The target was a bacterial bacilliredoxin of the BrxA/BrxB family.

Target sequence: MSMSFNQYMRDSIQPMRDDLTSIGFQELMTPEEVEATLPTAKGTALVVVNSVCGCAAGQCRPGVAQALQNEIAPDHLFTVFAGQEKEATAKAREYFAPYPPSSPSIALMKDGELVHFIERHSVENRSAAEIAAELKEVFDRFCK

Starting nanobody, numbered sequentially along the chain rather than by an antibody scheme: EVQLVESGGGLVQAGGSLRLSCVASGITIGDELFAWYRQPPGNERDWVATIDYLGTAYADSVKGRFTVSRDNAKNTLYLQMNSLEPEDTATYYCWDFEGDIWGQGTLVTVSS

A model of the two together, with the target as the first chain:
């Protein structure tokens, strides 16, 4: 049998997932997991909408990794993968109103409510270090 | 609103070449992951090629004959098809991975 797109994508995607899971992110794989987790998590939660695009690889994931070196950090780290876990991603986005869907994107939630959001266009227009600086400032403000 | 529109299909003799285009509107192609699929008559859609920020990948059946590329100034994805065979006859689709948006397709018929 010829190689399927799904097999190709699984092999290509795994390092992108590992970039977040290796630094403590929990992947939310189903809409049921998202519903059980995001509105009920006590304290602060950072939610990354992961993506296969270059700005996710060069800017979003490295910027998040750098930001998490901050002394003050979110209590919980969650991620959904746009284009892979489509239903989980769509469910997570319900908690990010009024922002339209975009990926990659970064949400900070506090006690189930969105308090900060970085859209795809803000990621792709900045360096990883600039994104990290914004996130560290946001962590200092909301995660104490 | 995001749309993908394929063009460039047609009738070509075996051994010939065609270049397909996929013009995007409502989304910037940039370094995003896009793919070409094809649907032979009476069959399922088969993956043909992918392009992303790291490079390109091809199904074994088209390696060395097909080349995917993009022109960001025109917001257009291309599929250059060389050394065409009758087995390449299909409707060709471009696909936006993250948005799950498909074009309407362009028919390629390769006669022997």
């Amino acid at each position: 049998m010829s190689m399927s797109f799904n097999q190709y994508m699984r092999d290509s995607i795994q390092p992108m997932r590992d970039d977040l899971t290796s630094i403590g992110f929990q992947e939310l794989m189903t809409p049921e997991e998202v519903e059980a987790t995001l509105p009920t998590a006590k304290g602060t939660a950072l939610v990354v909408v992961n993506s296969v695009c270059g700005c996710a690889a060069g800017q979003c994931r490295p910027g998040v990794a750098q930001a998490l070196q901050n002394e003050i950090a979110p209590d919980h780290l969650f991620t959904v993968f746009a284009g892979q876990e489509k239903e989980a991603t769509a469910k997570a986005r319900e908690y990010f109103a009024p922002y339209p869907p975009s990926s990659p994107s970064i949400a900070l939630m506090k006690d189930g409510e969105l308090v900060h959001f970085i859209e795809r266009h803000s990621v792709e227009n900045r360096s990883a270090a600039e994104i990290a600086a914004e996130l560290k400032e946001v962590f200092d403000r909301f995660c104490k | 609103e995001v749309q993908l529109v394929e063009s460039g299909g047609g009738l070509v003799q075996a051994g010939g070449s065609l270049r397909l285009s996929c013009v995007a509107s409502g989304i910037t192609i940039g370094d995003e992951l896009f793919a070409w699929y094809r649907q032979p008559p009476g069959n399922e859609r088969d993956w043909v090629a992918t392009i992303d920020y790291l490079g390109t990948a091809y199904a074994d059946s088209v390696k060395g004959r097909f080349t995917v590329s993009r022109d960001n100034a025109k917001n257009t994805l291309y599929l250059q098809m060389n050394s065409l065979e009758p087995e390449d006859t299909a409707t060709y689709y471009c696909w936006d991975f993250e948005g799950d948006i498909w074009g309407q397709g362009t028919l390629v018929t390769v006669s022997s």

All structures and outcomes below came from computation, so they are plausible predictions that no experiment has checked.

The first round made the substitution L54→R in the binder's CDR2, where the leucine had no lasting contact with the target. This was predicted to be beneficial, and the variant became the current lead. R54 lay against the target's helical residue S12 and hydrogen-bonded to both its side chain and its backbone. Arginine is long and ends in hydrogen-bond donors, which probably let it engage a polar site that leucine could not use.

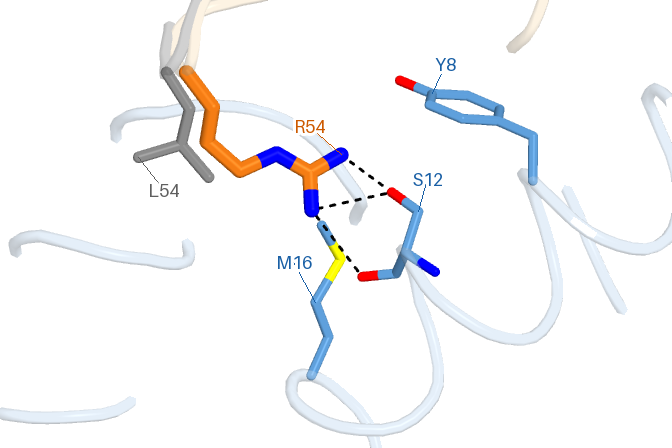
L54→R near the target's Y8, S12 and M16, with the old side chain in gray, the new one in orange and target residues in blue. In every panel, a dashed line is a polar contact in that particular model; the discussion ignores those that don't recur across predictions.

Round 2 combined Y53→F in CDR2 with F97→Y in CDR3. Y53 had rested on the target's C53, G54 and A57, and F97 on its M9, V52, G83 and Q84. The pair was predicted to be neutral and was not kept. F53 preserved the tyrosine's contacts and added the target's M16. Y97 touched the target's F5 and hydrogen-bonded to Q84 and the G83 backbone, while the binder's E98 lost its packing against target V52. Both positions remained aromatic, which may explain the tolerance, though opposing effects could also have canceled.

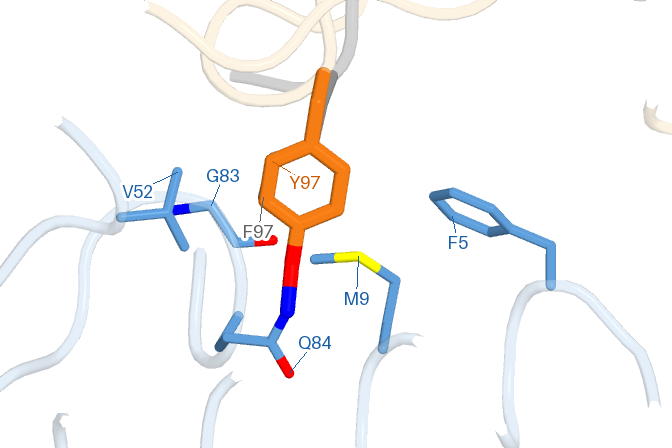
F97→Y, shown with the target's F5, M9, V52, G83 and Q84.

In round 3, Y53→H replaced the tyrosine that covered the target's C53, G54 and A57. The prediction was strongly deleterious, and the current lead stayed. The variant could not be placed reliably on the target, so its contacts were unknown. Histidine is smaller and more polar than tyrosine or phenylalanine, and it may have been a poor cover for this patch of small residues.

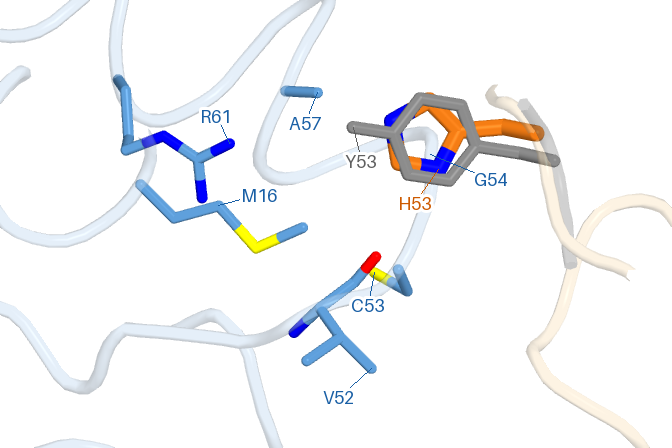
Y53→H among the target's M16, V52, C53, G54, A57 and R61.

Round 4 tested A59→F at a CDR2 position that only grazed the target's M3. This substitution was predicted to be neutral and was left behind. The new ring lay against the target's S2. Chain termini are often mobile, so an extra contact there may have been worth little.

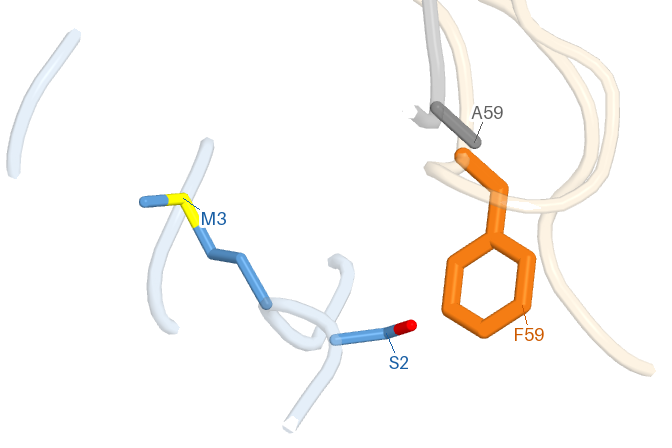
A59→F beside the target's S2 and M3.

Round 5 turned to CDR3 with D100→E, changing an aspartate that formed a salt bridge with the target's K86. A deleterious effect was predicted, so aspartate remained. No dependable binding arrangement emerged for the variant. Since the charge was unchanged, the likely problem was geometry: one more methylene group can put a carboxylate in the wrong place.

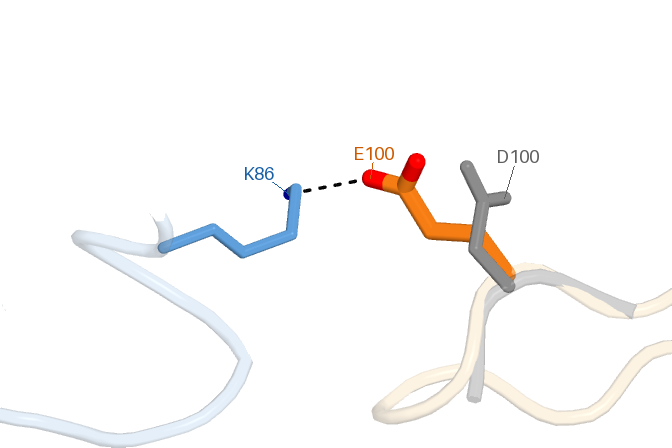
D100→E and the target's K86.

In CDR1, the binder's E32 formed a salt bridge with the target's R120, and round 6 made the substitution E32→F. It was predicted to be neutral, leaving the current lead in place. F32 packed against R120 and the target's C53. Arginine offers a hydrocarbon stem and a flat face as well as a charge, and nonpolar contact apparently made up for the missing ion pair.

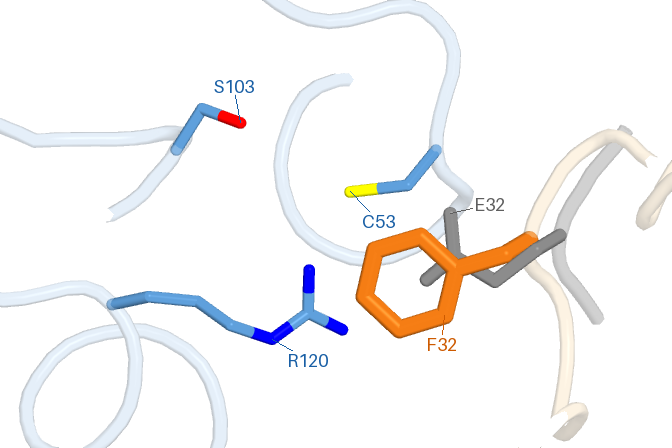
E32→F with the target's C53, S103 and R120.

Round 7 introduced D31→E in CDR1, where the aspartate of the current lead made only glancing contact with the target's G54. The change was predicted to be beneficial and was carried forward. E31 packed on G54, formed a backbone-to-backbone hydrogen bond with it, and used its side chain to hydrogen-bond to the backbone of the target's G54 and C55. The longer side chain probably brought the carboxylate within reach of these backbone NH groups. The same lengthening had thus given opposite results at binder positions 31 and 100.

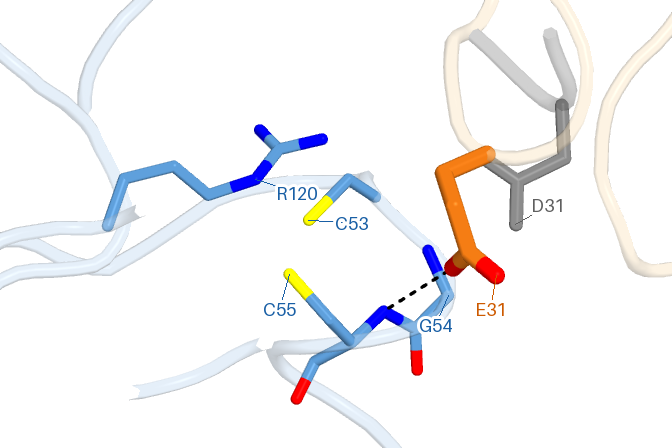
D31→E near the target's C53, G54, C55 and R120.

Round 8 brought L33→Q to a CDR1 leucine that sat against the target's M9 and V52. This was predicted to be highly deleterious and was discarded. The model found no convincing complex. Both target partners were hydrophobic, so a polar amide between them would probably have given up water without finding hydrogen bonds in return.

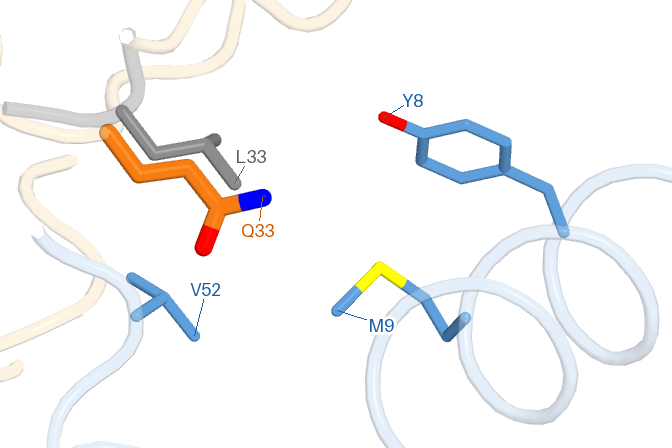
L33→Q with the target's Y8, M9 and V52.

Round 9 paired T50→F with Y53→S, both in CDR2. T50 had just brushed the target's F5, while Y53 lay over its C53, G54 and A57. Together they were predicted to be strongly deleterious, and neither was retained. The variant's position on the target was uncertain. Losing the large ring at position 53 would fit the histidine result, but a bulky F50 could also have crowded the interface.

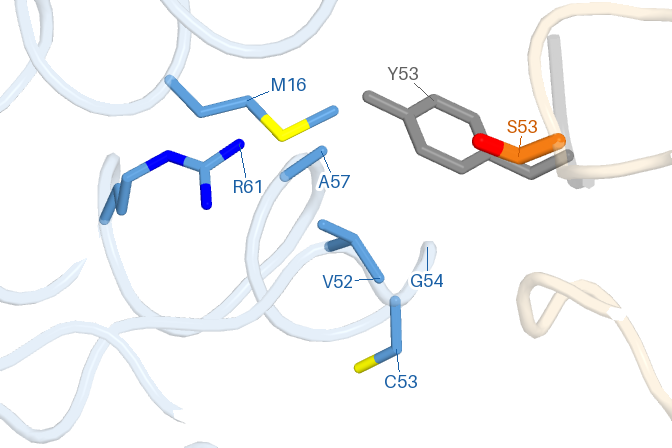
Y53→S, with the variant overlaid on the earlier design's pose, near the target's M16, V52, C53, G54, A57 and R61.

Round 10 made two CDR1 substitutions, E31→L and L33→I. E31 had been hydrogen-bonded to the backbone of the target's G54 and C55, and L33 had touched its M9 and V52. The combination was predicted to be deleterious and was dropped. L31 kept the backbone-to-backbone bond with G54 and touched the target's E124, but lost the side-chain hydrogen bonds. I33 contacted V52 but not M9, and the binder's F97 came away from target G83. Either the missing polar group or isoleucine's different branching could have been responsible.

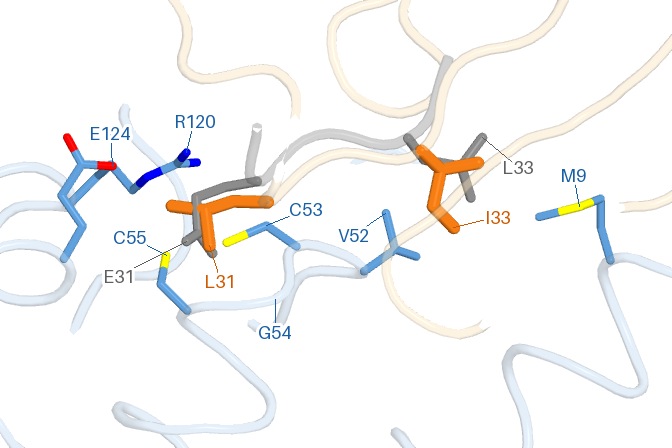
E31→L and L33→I with the target's M9, V52, C53, G54, C55, R120 and E124.

In round 11, A57→L in CDR2 accompanied F97→Y in CDR3. The binder's A57 had touched the target's Y8, and F97 had packed on its M9, V52, G83 and Q84. This pair was predicted to be beneficial, and both substitutions entered the current lead. L57 stayed on Y8, while Y97 packed on the target's F5, M9 and V52 and hydrogen-bonded to Q84. The binder's D52 also gained a hydrogen bond to Y8, although its L33 lost contact with V52 and its R54 lost the bond to the S12 backbone. Fuller coverage of Y8 and the new tyrosine hydroxyl were both plausible contributors, but neither substitution was tested alone.

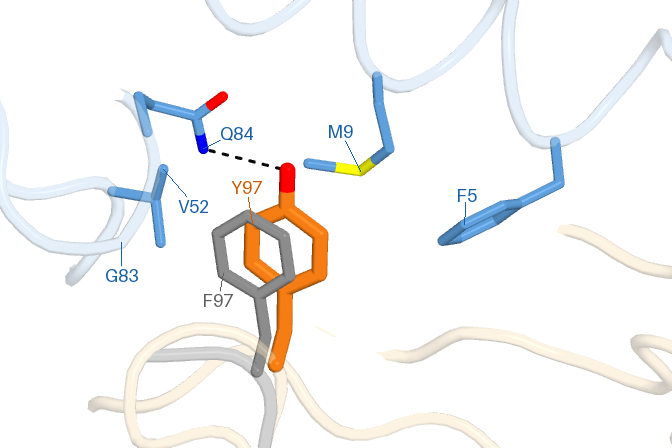
F97→Y against the target's F5, M9, V52, G83 and Q84.

Round 12 returned to the glutamate paired with the target's R120, this time with E32→I. The predicted effect was beneficial, and the variant took over as the current lead. I32 packed on R120, and the backbone of the binder's T28 gained a hydrogen bond to the same arginine. Hydrophobicity alone seemed an incomplete explanation, since phenylalanine had been neutral in an earlier design. The compact, branched isoleucine may have let R120 settle against the CDR1 backbone.

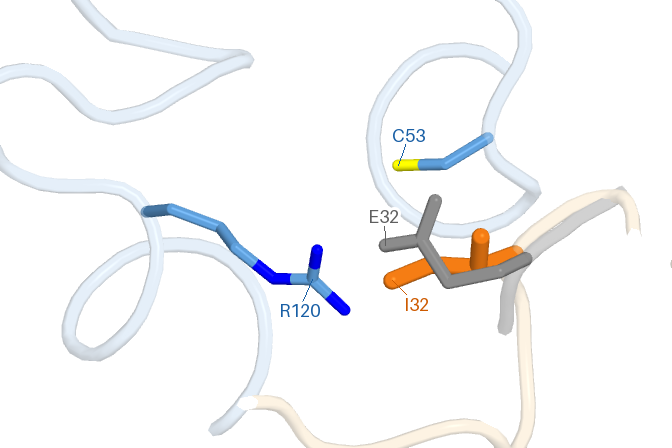
E32→I beside the target's C53 and R120.

Round 13 joined I32→L with Y53→R. I32 had leaned on the target's R120, and Y53 on its C53, G54 and A57. The result was predicted to be severely deleterious, so the current lead stood. No trustworthy placement was obtained. A flexible, charged residue at position 53 was the likelier cause, given the histidine result, although leucine's contribution could not be separated.

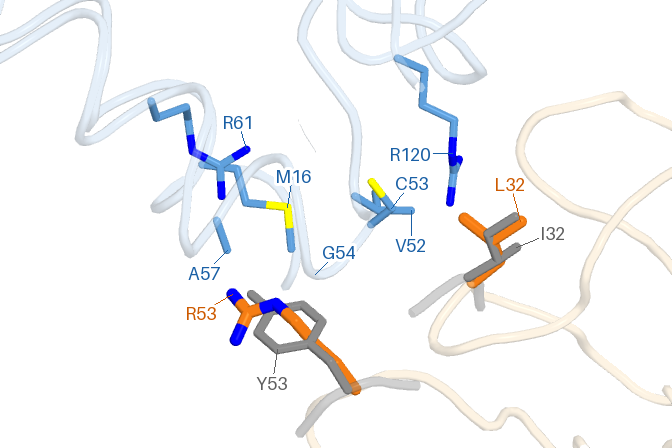
Y53→R and I32→L with the target's M16, V52, C53, G54, A57, R61 and R120.

The substitutions in round 14 were E31→Q in CDR1 and D52→M in CDR2. E31 had engaged the target's G54 and the C55 backbone, while D52 both packed on and hydrogen-bonded to the target's Y8. They were predicted to be strongly deleterious and were not adopted. Q31 reproduced the glutamate's contacts. M52 still touched Y8 but without the hydrogen bond, and the binder's R54 lost its own bond to Y8. This pointed toward a disrupted polar network around Y8, though removing the charge at position 31 may also have mattered.

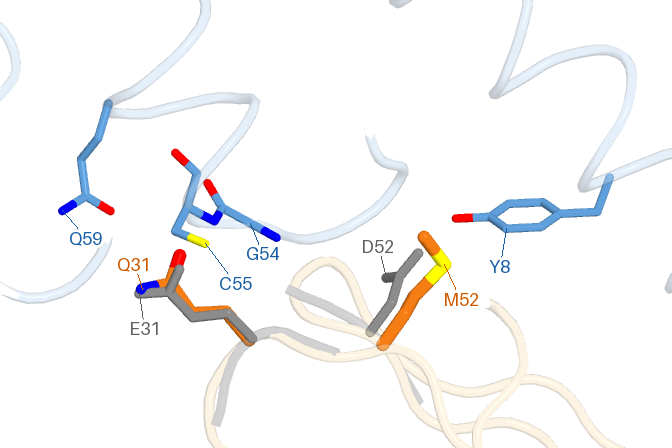
E31→Q and D52→M with the target's Y8, G54, C55 and Q59.

Round 15 tried E98→I in CDR3. The glutamate had hydrogen-bonded to the target's S51, S103 and V52 backbone, and packed on S51, V52 and A82. Its replacement was predicted to be highly deleterious, and E98 was kept. The complex could no longer be modeled with confidence. Isoleucine's side chain cannot hydrogen-bond, so it probably left the polar groups at this site without a partner.

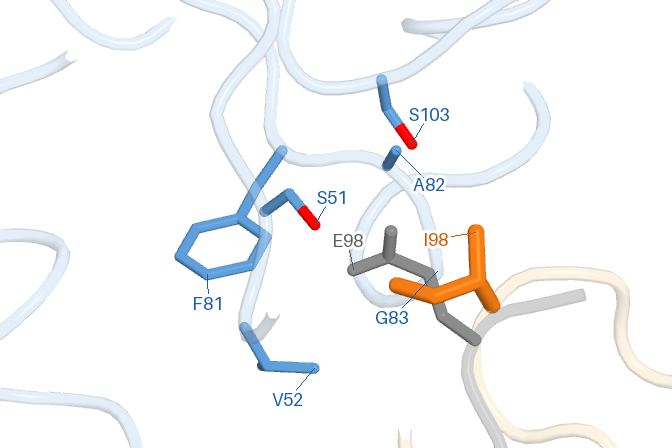
E98→I among the target's S51, V52, F81, A82, G83 and S103.

Round 16 made I29→V and G30→A at CDR1 positions with no persistent target contact. The pair was predicted to be neutral and was not carried forward. V29 remained out of contact, and A30 only skimmed the target's R120. The binder's L33 regained target V52, but T28 lost its backbone hydrogen bond to R120, and these small shifts may have offset each other.

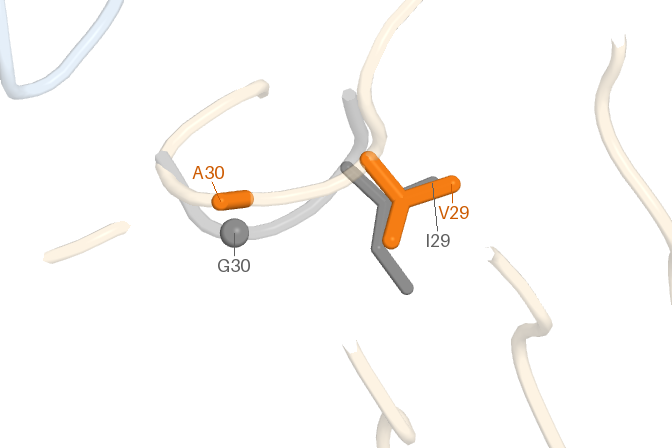
G30→A and I29→V, with no target residue near enough to be drawn.

Round 17 combined D52→M with E98→L. D52 had been hydrogen-bonded to the target's Y8, and E98 to its S51, S103 and V52 backbone. A strongly deleterious outcome was predicted, and the current lead was unchanged. The model gave no reliable arrangement of the two proteins. Both substitutions swapped a hydrogen-bonding carboxylate for a nonpolar group, echoing rounds 14 and 15, but their individual effects were unresolved.

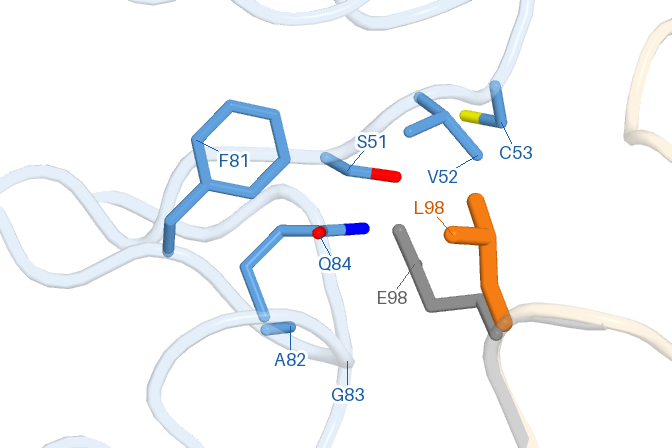
E98→L, with the variant superimposed on the earlier design's pose, near the target's S51, V52, C53, F81, A82, G83 and Q84.

The best design overall was the one from round 12, carrying D31→E, E32→I, L54→R, A57→L and F97→Y. It was predicted to be far better than the starting nanobody, and its interface was modeled with confidence.

Final sequence: EVQLVESGGGLVQAGGSLRLSCVASGITIGEILFAWYRQPPGNERDWVATIDYRGTLYADSVKGRFTVSRDNAKNTLYLQMNSLEPEDTATYYCWDYEGDIWGQGTLVTVSS

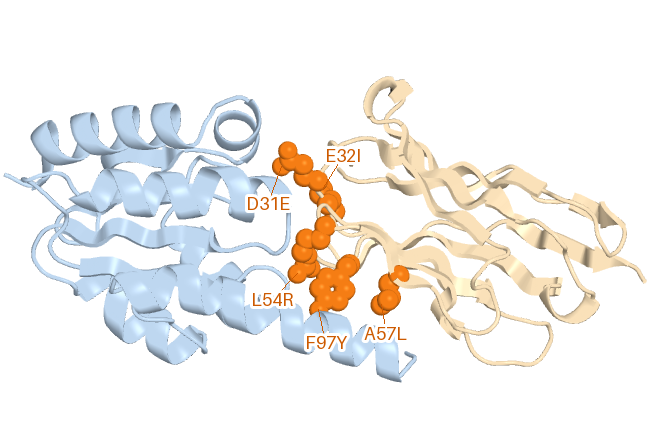
The whole final complex, with the target in pale blue, the binder in pale orange and the side chains that differ from the start as orange spheres.

Taken together, the predictions favored a binder that combined nonpolar packing with well-placed polar groups. For packing, they favored a large aromatic ring at binder position 53 over the target's C53, G54 and A57, leucine at 33 against target M9, and isoleucine at 32 against target R120. The binder's W47, T50, W95 and Y97 gathered around target F5, and L57 lay on target Y8, with L57 and Y97 supported only as a pair.

On the polar side, they favored the binder's E98 for the target's S51 and S103, the short D100 for K86, and the longer E31 for the backbone around G54 and C55. They also favored R54 reaching target S12 and, less directly, D52 bonding to target Y8. The changes to avoid were smaller or more polar residues at binder position 53, a polar residue at 33, a longer acid at 100, and nonpolar replacements at 98 and probably at 31 and 52. Added bulk near the target's N-terminus brought no predicted gain.